# Fitting a nanobody to the strands and helix of an HPr domain

A surface that mixes charged and nonpolar groups poses a chemical problem: a binder must cover the nonpolar parts without stranding charges away from water. On this HPr domain-containing protein from Propionispora, the site runs from a strand bearing tyrosine, arginine and aspartate to a nearby helix. All structures and binding effects described here are computed rather than measured.

Target sequence: MTRRSVEIISKNSLHPRRAAVFARAAGHFKCEIAVINGDYRVDGKSILGLISLEPQQGARIIIETDGEDEVRAVETLAKILEGQQI

Starting nanobody (VHH): QVQLQESGGGLVQAGGSLRVSCAASGRTSSIKVTAWFRQAPGKEREFLAAMDVGGWTYYGDSVRGRFTISRDYAKNSVDLQLDGLRPEDTAVYYCAAGVVVRISTRPEPWDYWGQGTQVTVSS

The two are predicted to dock like this:
């Protein structure tokens, strides 16, 4: 299991279009993927789940991956989330 | 609107197993997530596991690897298999349901609760 924390600069980082990009990338990995905002968890492969998180500016989102490709997955998904902050 | 009924609790020896089931009735199409919590005497409700409508599962750290959440399509229930039971697992086990796909490890955001089923583990 691998975890990576990403600070949200824009509250729009998981807007529907951006959530779709993240979920699509996550779907290419075999590992389990959770996206965590405080006490909330969602399936990282679910667009609707990701939209439901509604992170505020300054929130720290945790990407949790568990499986054979967990390291590659967490690195890829963290970069996507970091890139969606602009 | 939604009623939840737990079943399957009882008395079991340490090292034993039980399966608890959560049956939903009413406006069940509104349910997006189902979870199991437990509450031991003198303690707060503790998140155990949850399953969303798509079958995605998430486990609390204290029970990961011992408990398994699953959907029983024949019974239309969300079940929790309790394996390797210990006396400290003695608690009332509660089913909860939510209408949003996100899972909370806190009890407050859940929309519906069952009455609970007692699980007692003897030494």
């Amino acid at each position: 299991m691998t975890r990576r924390s990403v600070e949200i600069i824009s509250k729009n980082s998981l807007h529907p279009r951006r959530a779709a990009v993240f979920a699509r990338a996550a779907g290419h990995f075999k590992c389990e993927i959770a996206v965590i905002n405080g006490d909330y968890r969602v399936d990282g492969k679910s667009i609707l789940g990701l939209i439901s998180l509604e992170p505020q500016q300054g929130a720290r989102i945790i990407i949790e991956t568990d499986g054979e490709d967990e390291v590659r997955a967490v690195e890829t998904l963290a970069k996507i989330l970091e890139g969606q902050q602009i | 609107q939604v009623q939840l009924q737990e079943s399957g609790g009882g008395l079991v020896q340490a090292g034993g197993s039980l399966r608890v089931s959560c049956a939903a009735s009413g406006r069940t199409s509104s349910i997006k997530v189902t979870a199991w919590f437990r509450q031991a005497p003198g303690k707060e409700r503790e998140f155990l596991a949850a399953m969303d409508v798509g079958g995605w599962t998430y486990y609390g750290d204290s029970v990961r690897g011992r408990f398994t959440i699953s959907r029983d399509y024949a019974k239309n229930s969300v079940d929790l298999q309790l394996d390797g039971l210990r006396p400290e697992d003695t608690a009332v086990y509660y089913c909860a349901a939510g209408v949003v796909v996100r899972i909370s490890t806190r009890p407050e955001p859940w929309d519906y609760w069952g009455q609970g089923t007692q699980v007692t583990v003897s030494s």

Residues are numbered sequentially along each chain, not by an antibody scheme. At the start, the binder's CDR2 loop lays W56 and Y58 on the target's strands. In its CDR3 loop, I103 makes a backbone-to-backbone hydrogen bond with target R41, while V101 and R102 reach the helix at target L48 and S52. Each variant is made from, and compared with, the best design so far, called the parent.

## CDR2 and CDR3 along the strand

The first mutation is Y58D. The binder's tyrosine rests on target A34 and R41 and hydrogen-bonds to that arginine. The sequence containing Y58D is predicted to bind more loosely, so the parent stays. The nanobody docks differently, with D58 forming a salt bridge to target R3. Opposite charge alone apparently cannot replace the ring's fit against R41.

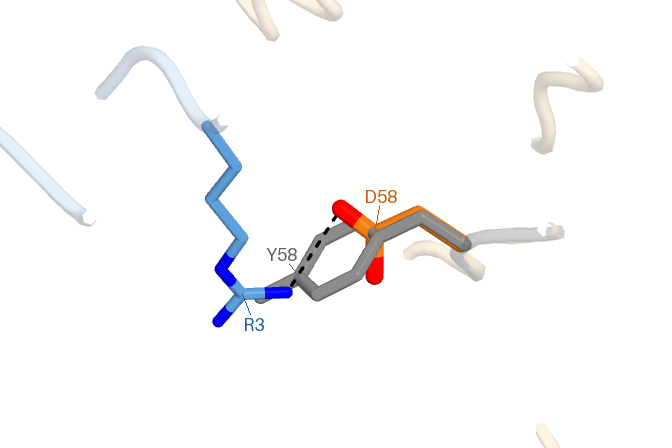
Y58D near target R3, with the old binder laid onto the new pose; in the close-ups, old side chains are gray, new ones orange and target residues blue. Only one of the repeated predictions is pictured each time, with dashes for its possible hydrogen bonds; the text follows the consensus of the predictions, so the two can differ.

R102P changes a CDR3 arginine that touches target Y40 and S52 and hydrogen-bonds to the S52 backbone. Through this mutation, predicted affinity rises, and the variant becomes the parent. Proline gives up the hydrogen bond but keeps both contacts and adds target V42. Binder Y58 gains a hydrogen bond to target E64, while W56 loses one to target E32. Nonpolar packing and a stiffer loop may explain the gain.

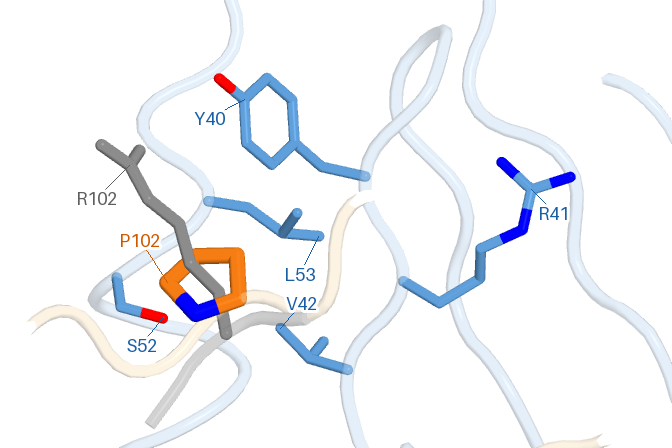
R102P with target Y40, V42 and S52.

S104L enlarges a CDR3 serine lying against target Y40. The variant shows much poorer predicted binding and is dropped. No reliable pose emerges, so a lack of room for leucine is only a possible explanation.

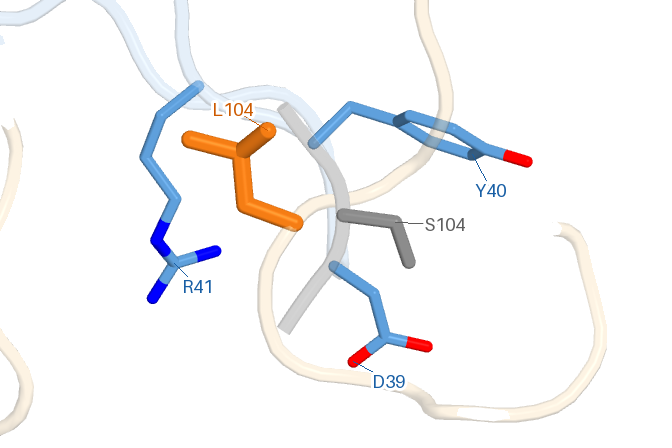
S104L, laid onto the parent's pose, with target D39, Y40 and R41.

V101T, S104G and P109M come together. Binder V101 now only grazes target G49 and S52, while S104 and P109 both rest on target Y40. With these mutations, the binder is expected to bind far less tightly, and the parent stays. T101 has no lasting contact, G104 merely brushes target D39 and Y40, and M109 lies against both. Thinner packing or a looser loop could be responsible, but the effects cannot be separated.

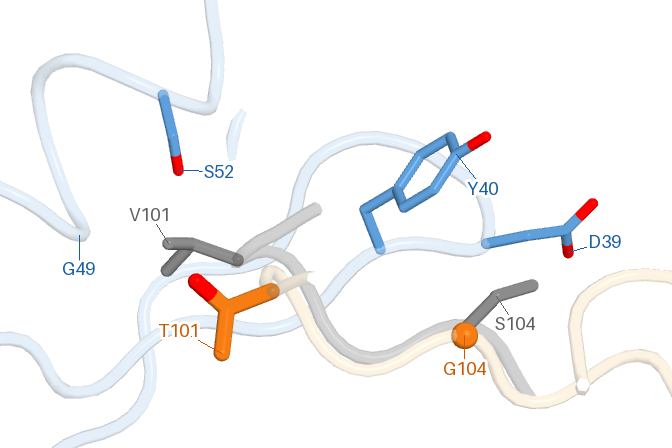
V101T and S104G with target D39, Y40, G49 and S52.

S104T adds a methyl group to the serine beside target Y40. Carrying it, the modelled complex appears less stable than the parent's, and the mutation is discarded. Yet threonine keeps the Y40 contact and hydrogen-bonds to the target's D39 backbone, and binder R106 gains a salt bridge to D39. These contacts do not explain the loss, though a branched side chain might strain the loop.

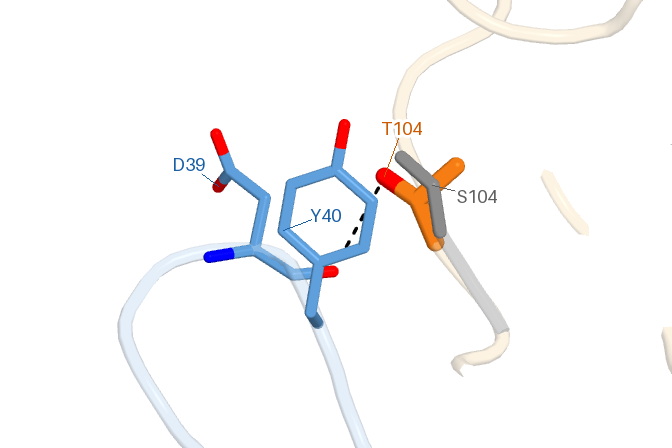
S104T with target D39 and Y40.

The next variant combines W56F, Y58D and S104P. Binder W56 covers target A34, R41, V42 and D43; Y58 touches target A34, R41 and E64; and S104 meets target Y40. This sequence is predicted to bind far more loosely and is set aside. The model finds no dependable pose. Y58D, already unfavorable alone, is a suspect, and proline may distort CDR3, but neither is isolated here.

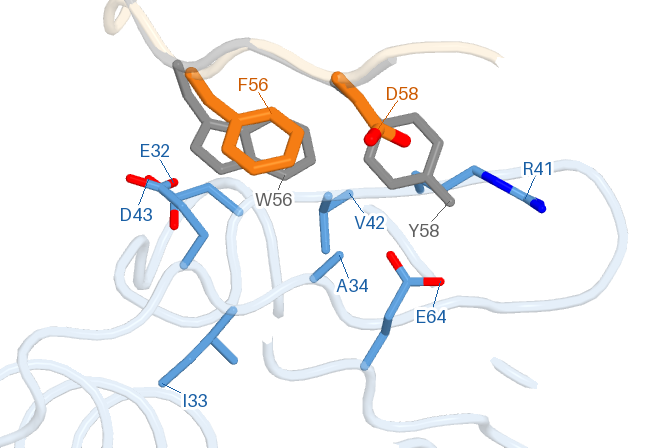
W56F and Y58D, laid onto the parent's pose, with target A34, R41, V42, D43 and E64.

## The strand face and the helix

W56F, V101P and P102R alter both loops. Binder W56 spans target A34 and R41 through D43, V101 skims target G49 and S52, and P102 touches target Y40, V42 and S52. Through these mutations, predicted affinity rises, and all three enter the new parent.

F56 covers the same residues as tryptophan, P101 settles on target L48, and the restored R102 regains its hydrogen bond to the S52 backbone. Binder I103 adds packing against target R41, although Y58 loses its A34 contact and its hydrogen bonds. Proline may stiffen the loop as well from 101 as from 102, leaving room for arginine's hydrogen bond, but no single mutation can take the credit.

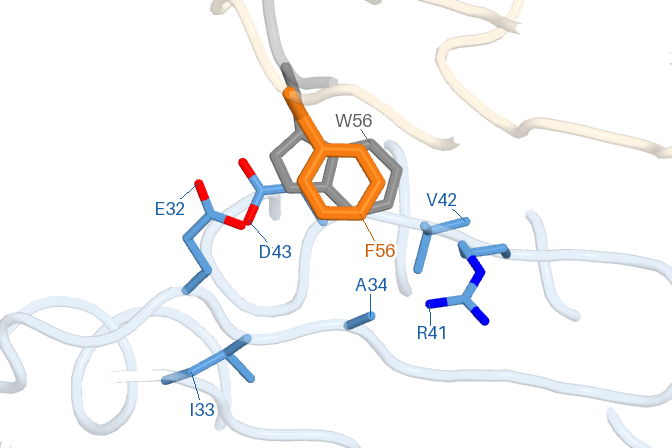
W56F with target A34, R41, V42 and D43.

Y58F, V100R and P101D follow. Binder Y58 lies on target R41, V100 scarcely reaches target S52, and P101 rests on target L48. The variant shows much poorer predicted binding, and the parent stays. No trustworthy pose is found. A carboxylate is a poor partner for leucine, which makes P101D one plausible cause.

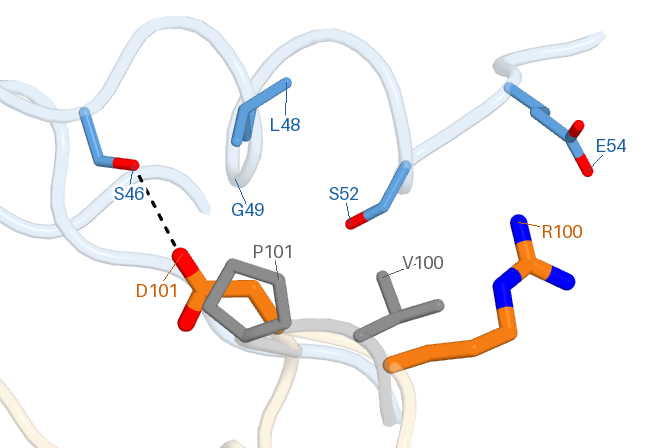
P101D and V100R with target L48, G49 and S52.

Y58F, P101A and I103L are chemically milder. Binder Y58 and I103 both lean on target R41, and P101 on target L48. With these mutations, the binder is expected to bind far less tightly, so none is kept. F58 and A101 preserve the old contacts, and the A101 backbone adds a hydrogen bond to target S52. L103 keeps the backbone pairing but loses its packing on R41. These small shifts hardly explain so large a drop; lost loop rigidity may contribute.

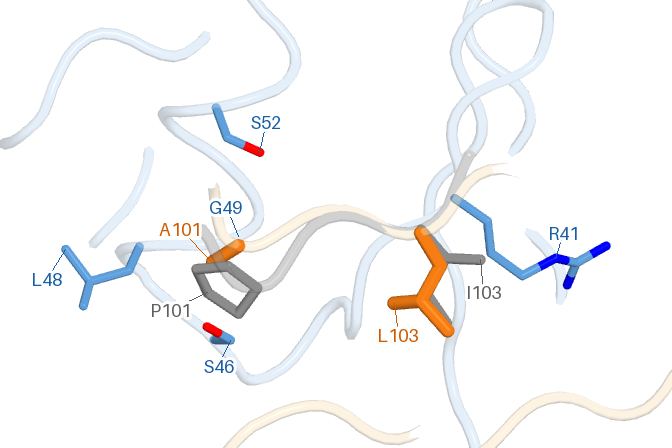
P101A and I103L with target R41, L48 and S52.

F56L, P101L and P109K replace the binder rings that sit, respectively, on the patch around target V42, on target L48 and on target Y40. Carrying them, the modelled complex appears far less stable than the parent's, and the variant is dropped. With no convincing pose, the loss cannot be traced to any one contact.

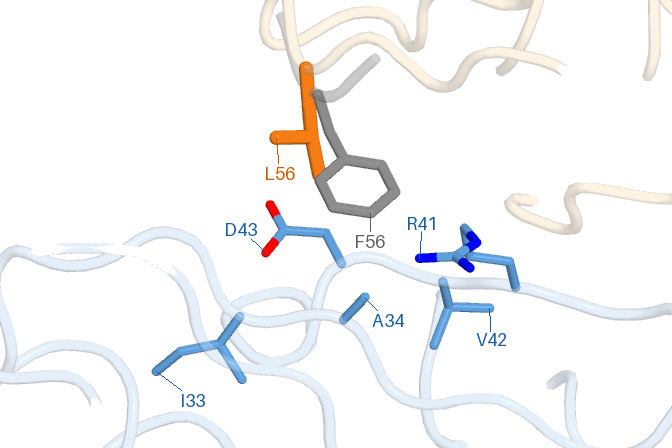
F56L, laid onto the parent's pose, with target A34, R41, V42 and D43.

## CDR2 around target R41

Y58H changes only the binder ring lying on target R41. The sequence containing it is predicted to bind about as tightly, and the parent retains tyrosine. Histidine both rests against R41 and hydrogen-bonds to it, suggesting that another flat, polar ring can fill this role.

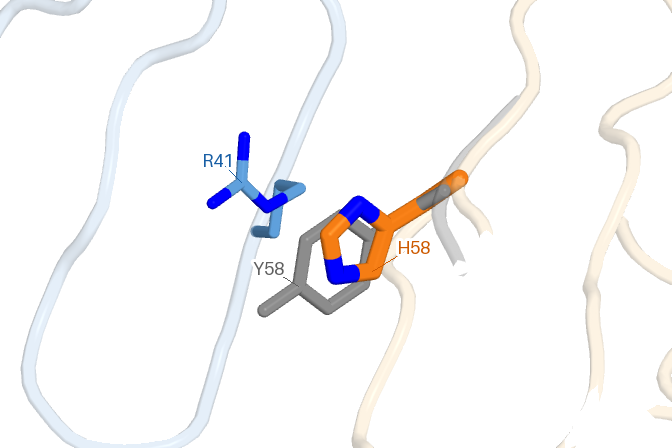
Y58H with target R41.

F56W, Y58F and R106G come next. Binder F56 covers target A34 and R41 through D43, Y58 touches target R41, and CDR3's R106 lies against target D39. Through these mutations, predicted affinity falls sharply, and the parent stays. Both new rings keep their contacts, but G106 has no steady partner. Losing a positive residue beside aspartate could matter. So could the missing hydroxyl: every Y58F variant so far fares badly, though always alongside other mutations.

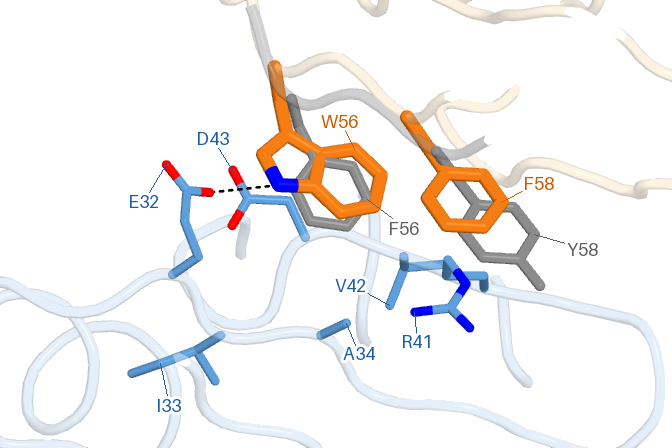
F56W and Y58F with target A34, R41, V42 and D43.

F56L alone replaces the ring over target A34, R41, V42 and D43 with an aliphatic side chain. The variant shows much poorer predicted binding and is discarded. Leucine reaches only D43, and a backbone hydrogen bond gained between binder T105 and target D39 does not compensate. The patch seems to need a broad aromatic face, which may also account for the earlier F56L result.

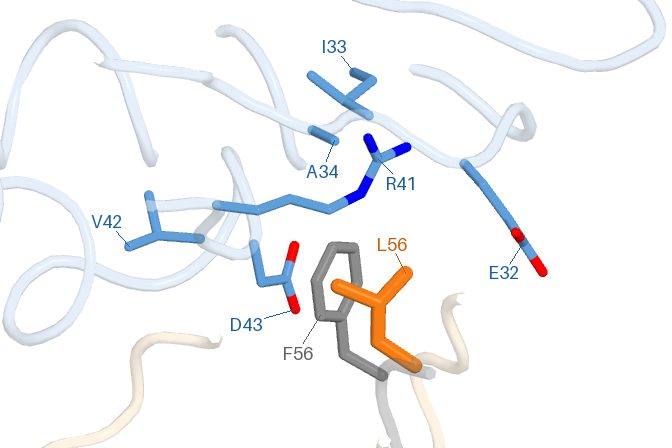
F56L with target A34, R41, V42 and D43.

F56R, R102Y and P109T are combined. Binder F56 covers that same patch, R102 touches target Y40, V42 and S52, and P109 meets target Y40. With these mutations, the binder is expected to bind far less tightly, and the parent stays. The pose shifts: R56 lies near the like-charged target R60, Y102 meets target T2, R4, V71, V74 and E75, and T109 grazes V71. Removing several anchors together probably forfeits the original site.

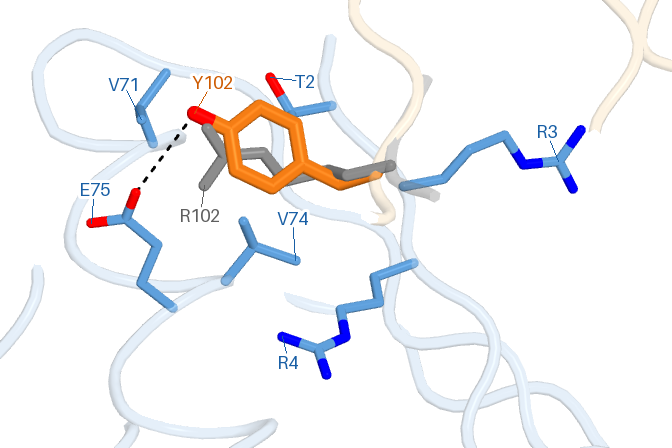
R102Y with target T2, R4, V71, V74 and E75, the old binder laid onto the new pose.

## CDR3 beside target D39 and Y40

T105N changes a binder threonine that only brushes target D39. Carrying it, the modelled complex appears about as stable as the parent's, and threonine is retained. Asparagine makes the same marginal contact, so this side chain probably contributes little.

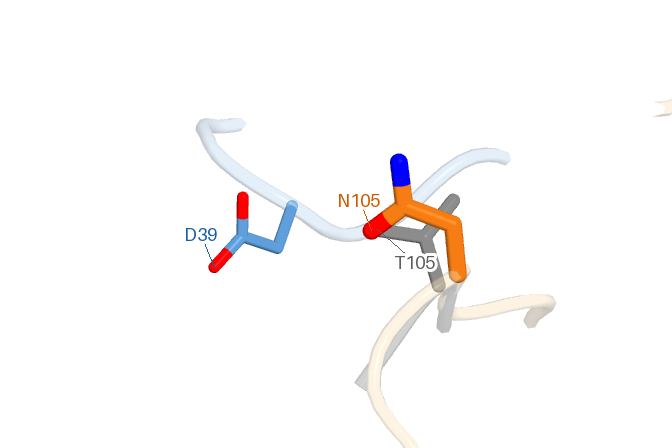
T105N with target D39.

P109K alone replaces the binder proline resting on target Y40. The sequence containing it is predicted to bind more tightly and becomes the parent. Lysine keeps the Y40 contact, and binder S104 gains a hydrogen bond to the target's D39 backbone, while I103 loses its packing on target R41. Positive charge may suit the neighborhood of D39, although K109 forms no salt bridge. The earlier triple variant evidently masked this mutation's value.

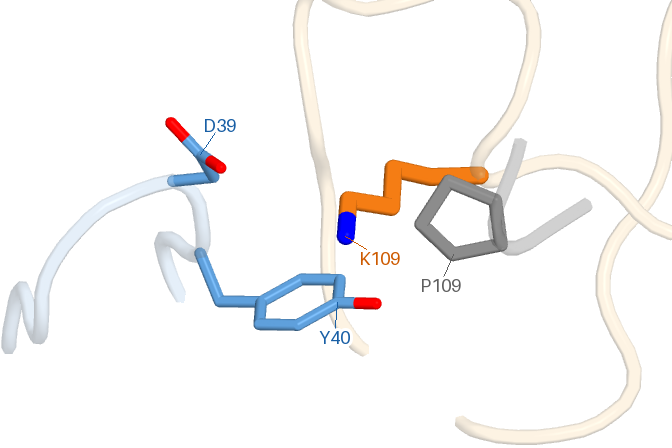
P109K with target D39 and Y40.

## What the target wants

The best design overall carries W56F, V101P and P109K. It has a confidently modelled interface and is predicted to bind far better than the starting nanobody.

Final sequence: QVQLQESGGGLVQAGGSLRVSCAASGRTSSIKVTAWFRQAPGKEREFLAAMDVGGFTYYGDSVRGRFTISRDYAKNSVDLQLDGLRPEDTAVYYCAAGVVPRISTRPEKWDYWGQGTQVTVSS

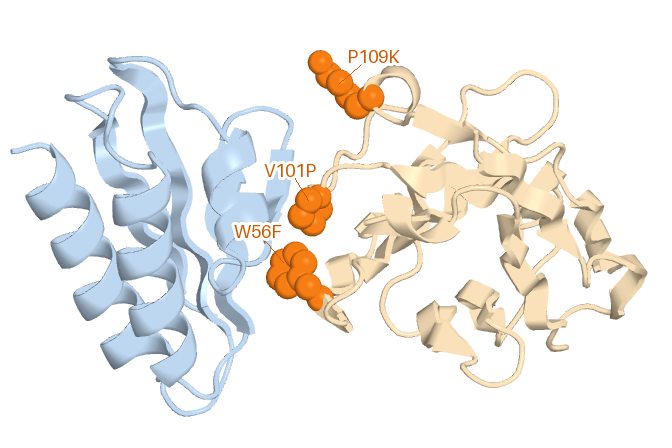
The final complex, with the target pale blue, the binder pale orange and side chains that differ from the start as orange spheres.

In CDR2, the predictions favor an aromatic ring at binder position 56, covering target A34 and R41 through D43, and a polar ring, tyrosine or histidine, at 58 against target R41.

In CDR3, they favor keeping I103 paired with the target's R41 backbone. Proline at 101 meets target L48, and arginine at 102 links target Y40 to the S52 backbone, although proline also serves at 102 when 101 is valine. Position 104 favors the small, polar serine, and 109 favors lysine against Y40. Binder R106 forms a salt bridge with target D39 in the final model, while 105 accepts threonine or asparagine.

The predictions argue against leucine at 56, aspartate at 58 and larger side chains at 104. Phenylalanine at 58 and the removal of proline 101 or arginine 106 are suspect, but tested only in combination. An added hydrogen bond or salt bridge does not by itself ensure better predicted binding.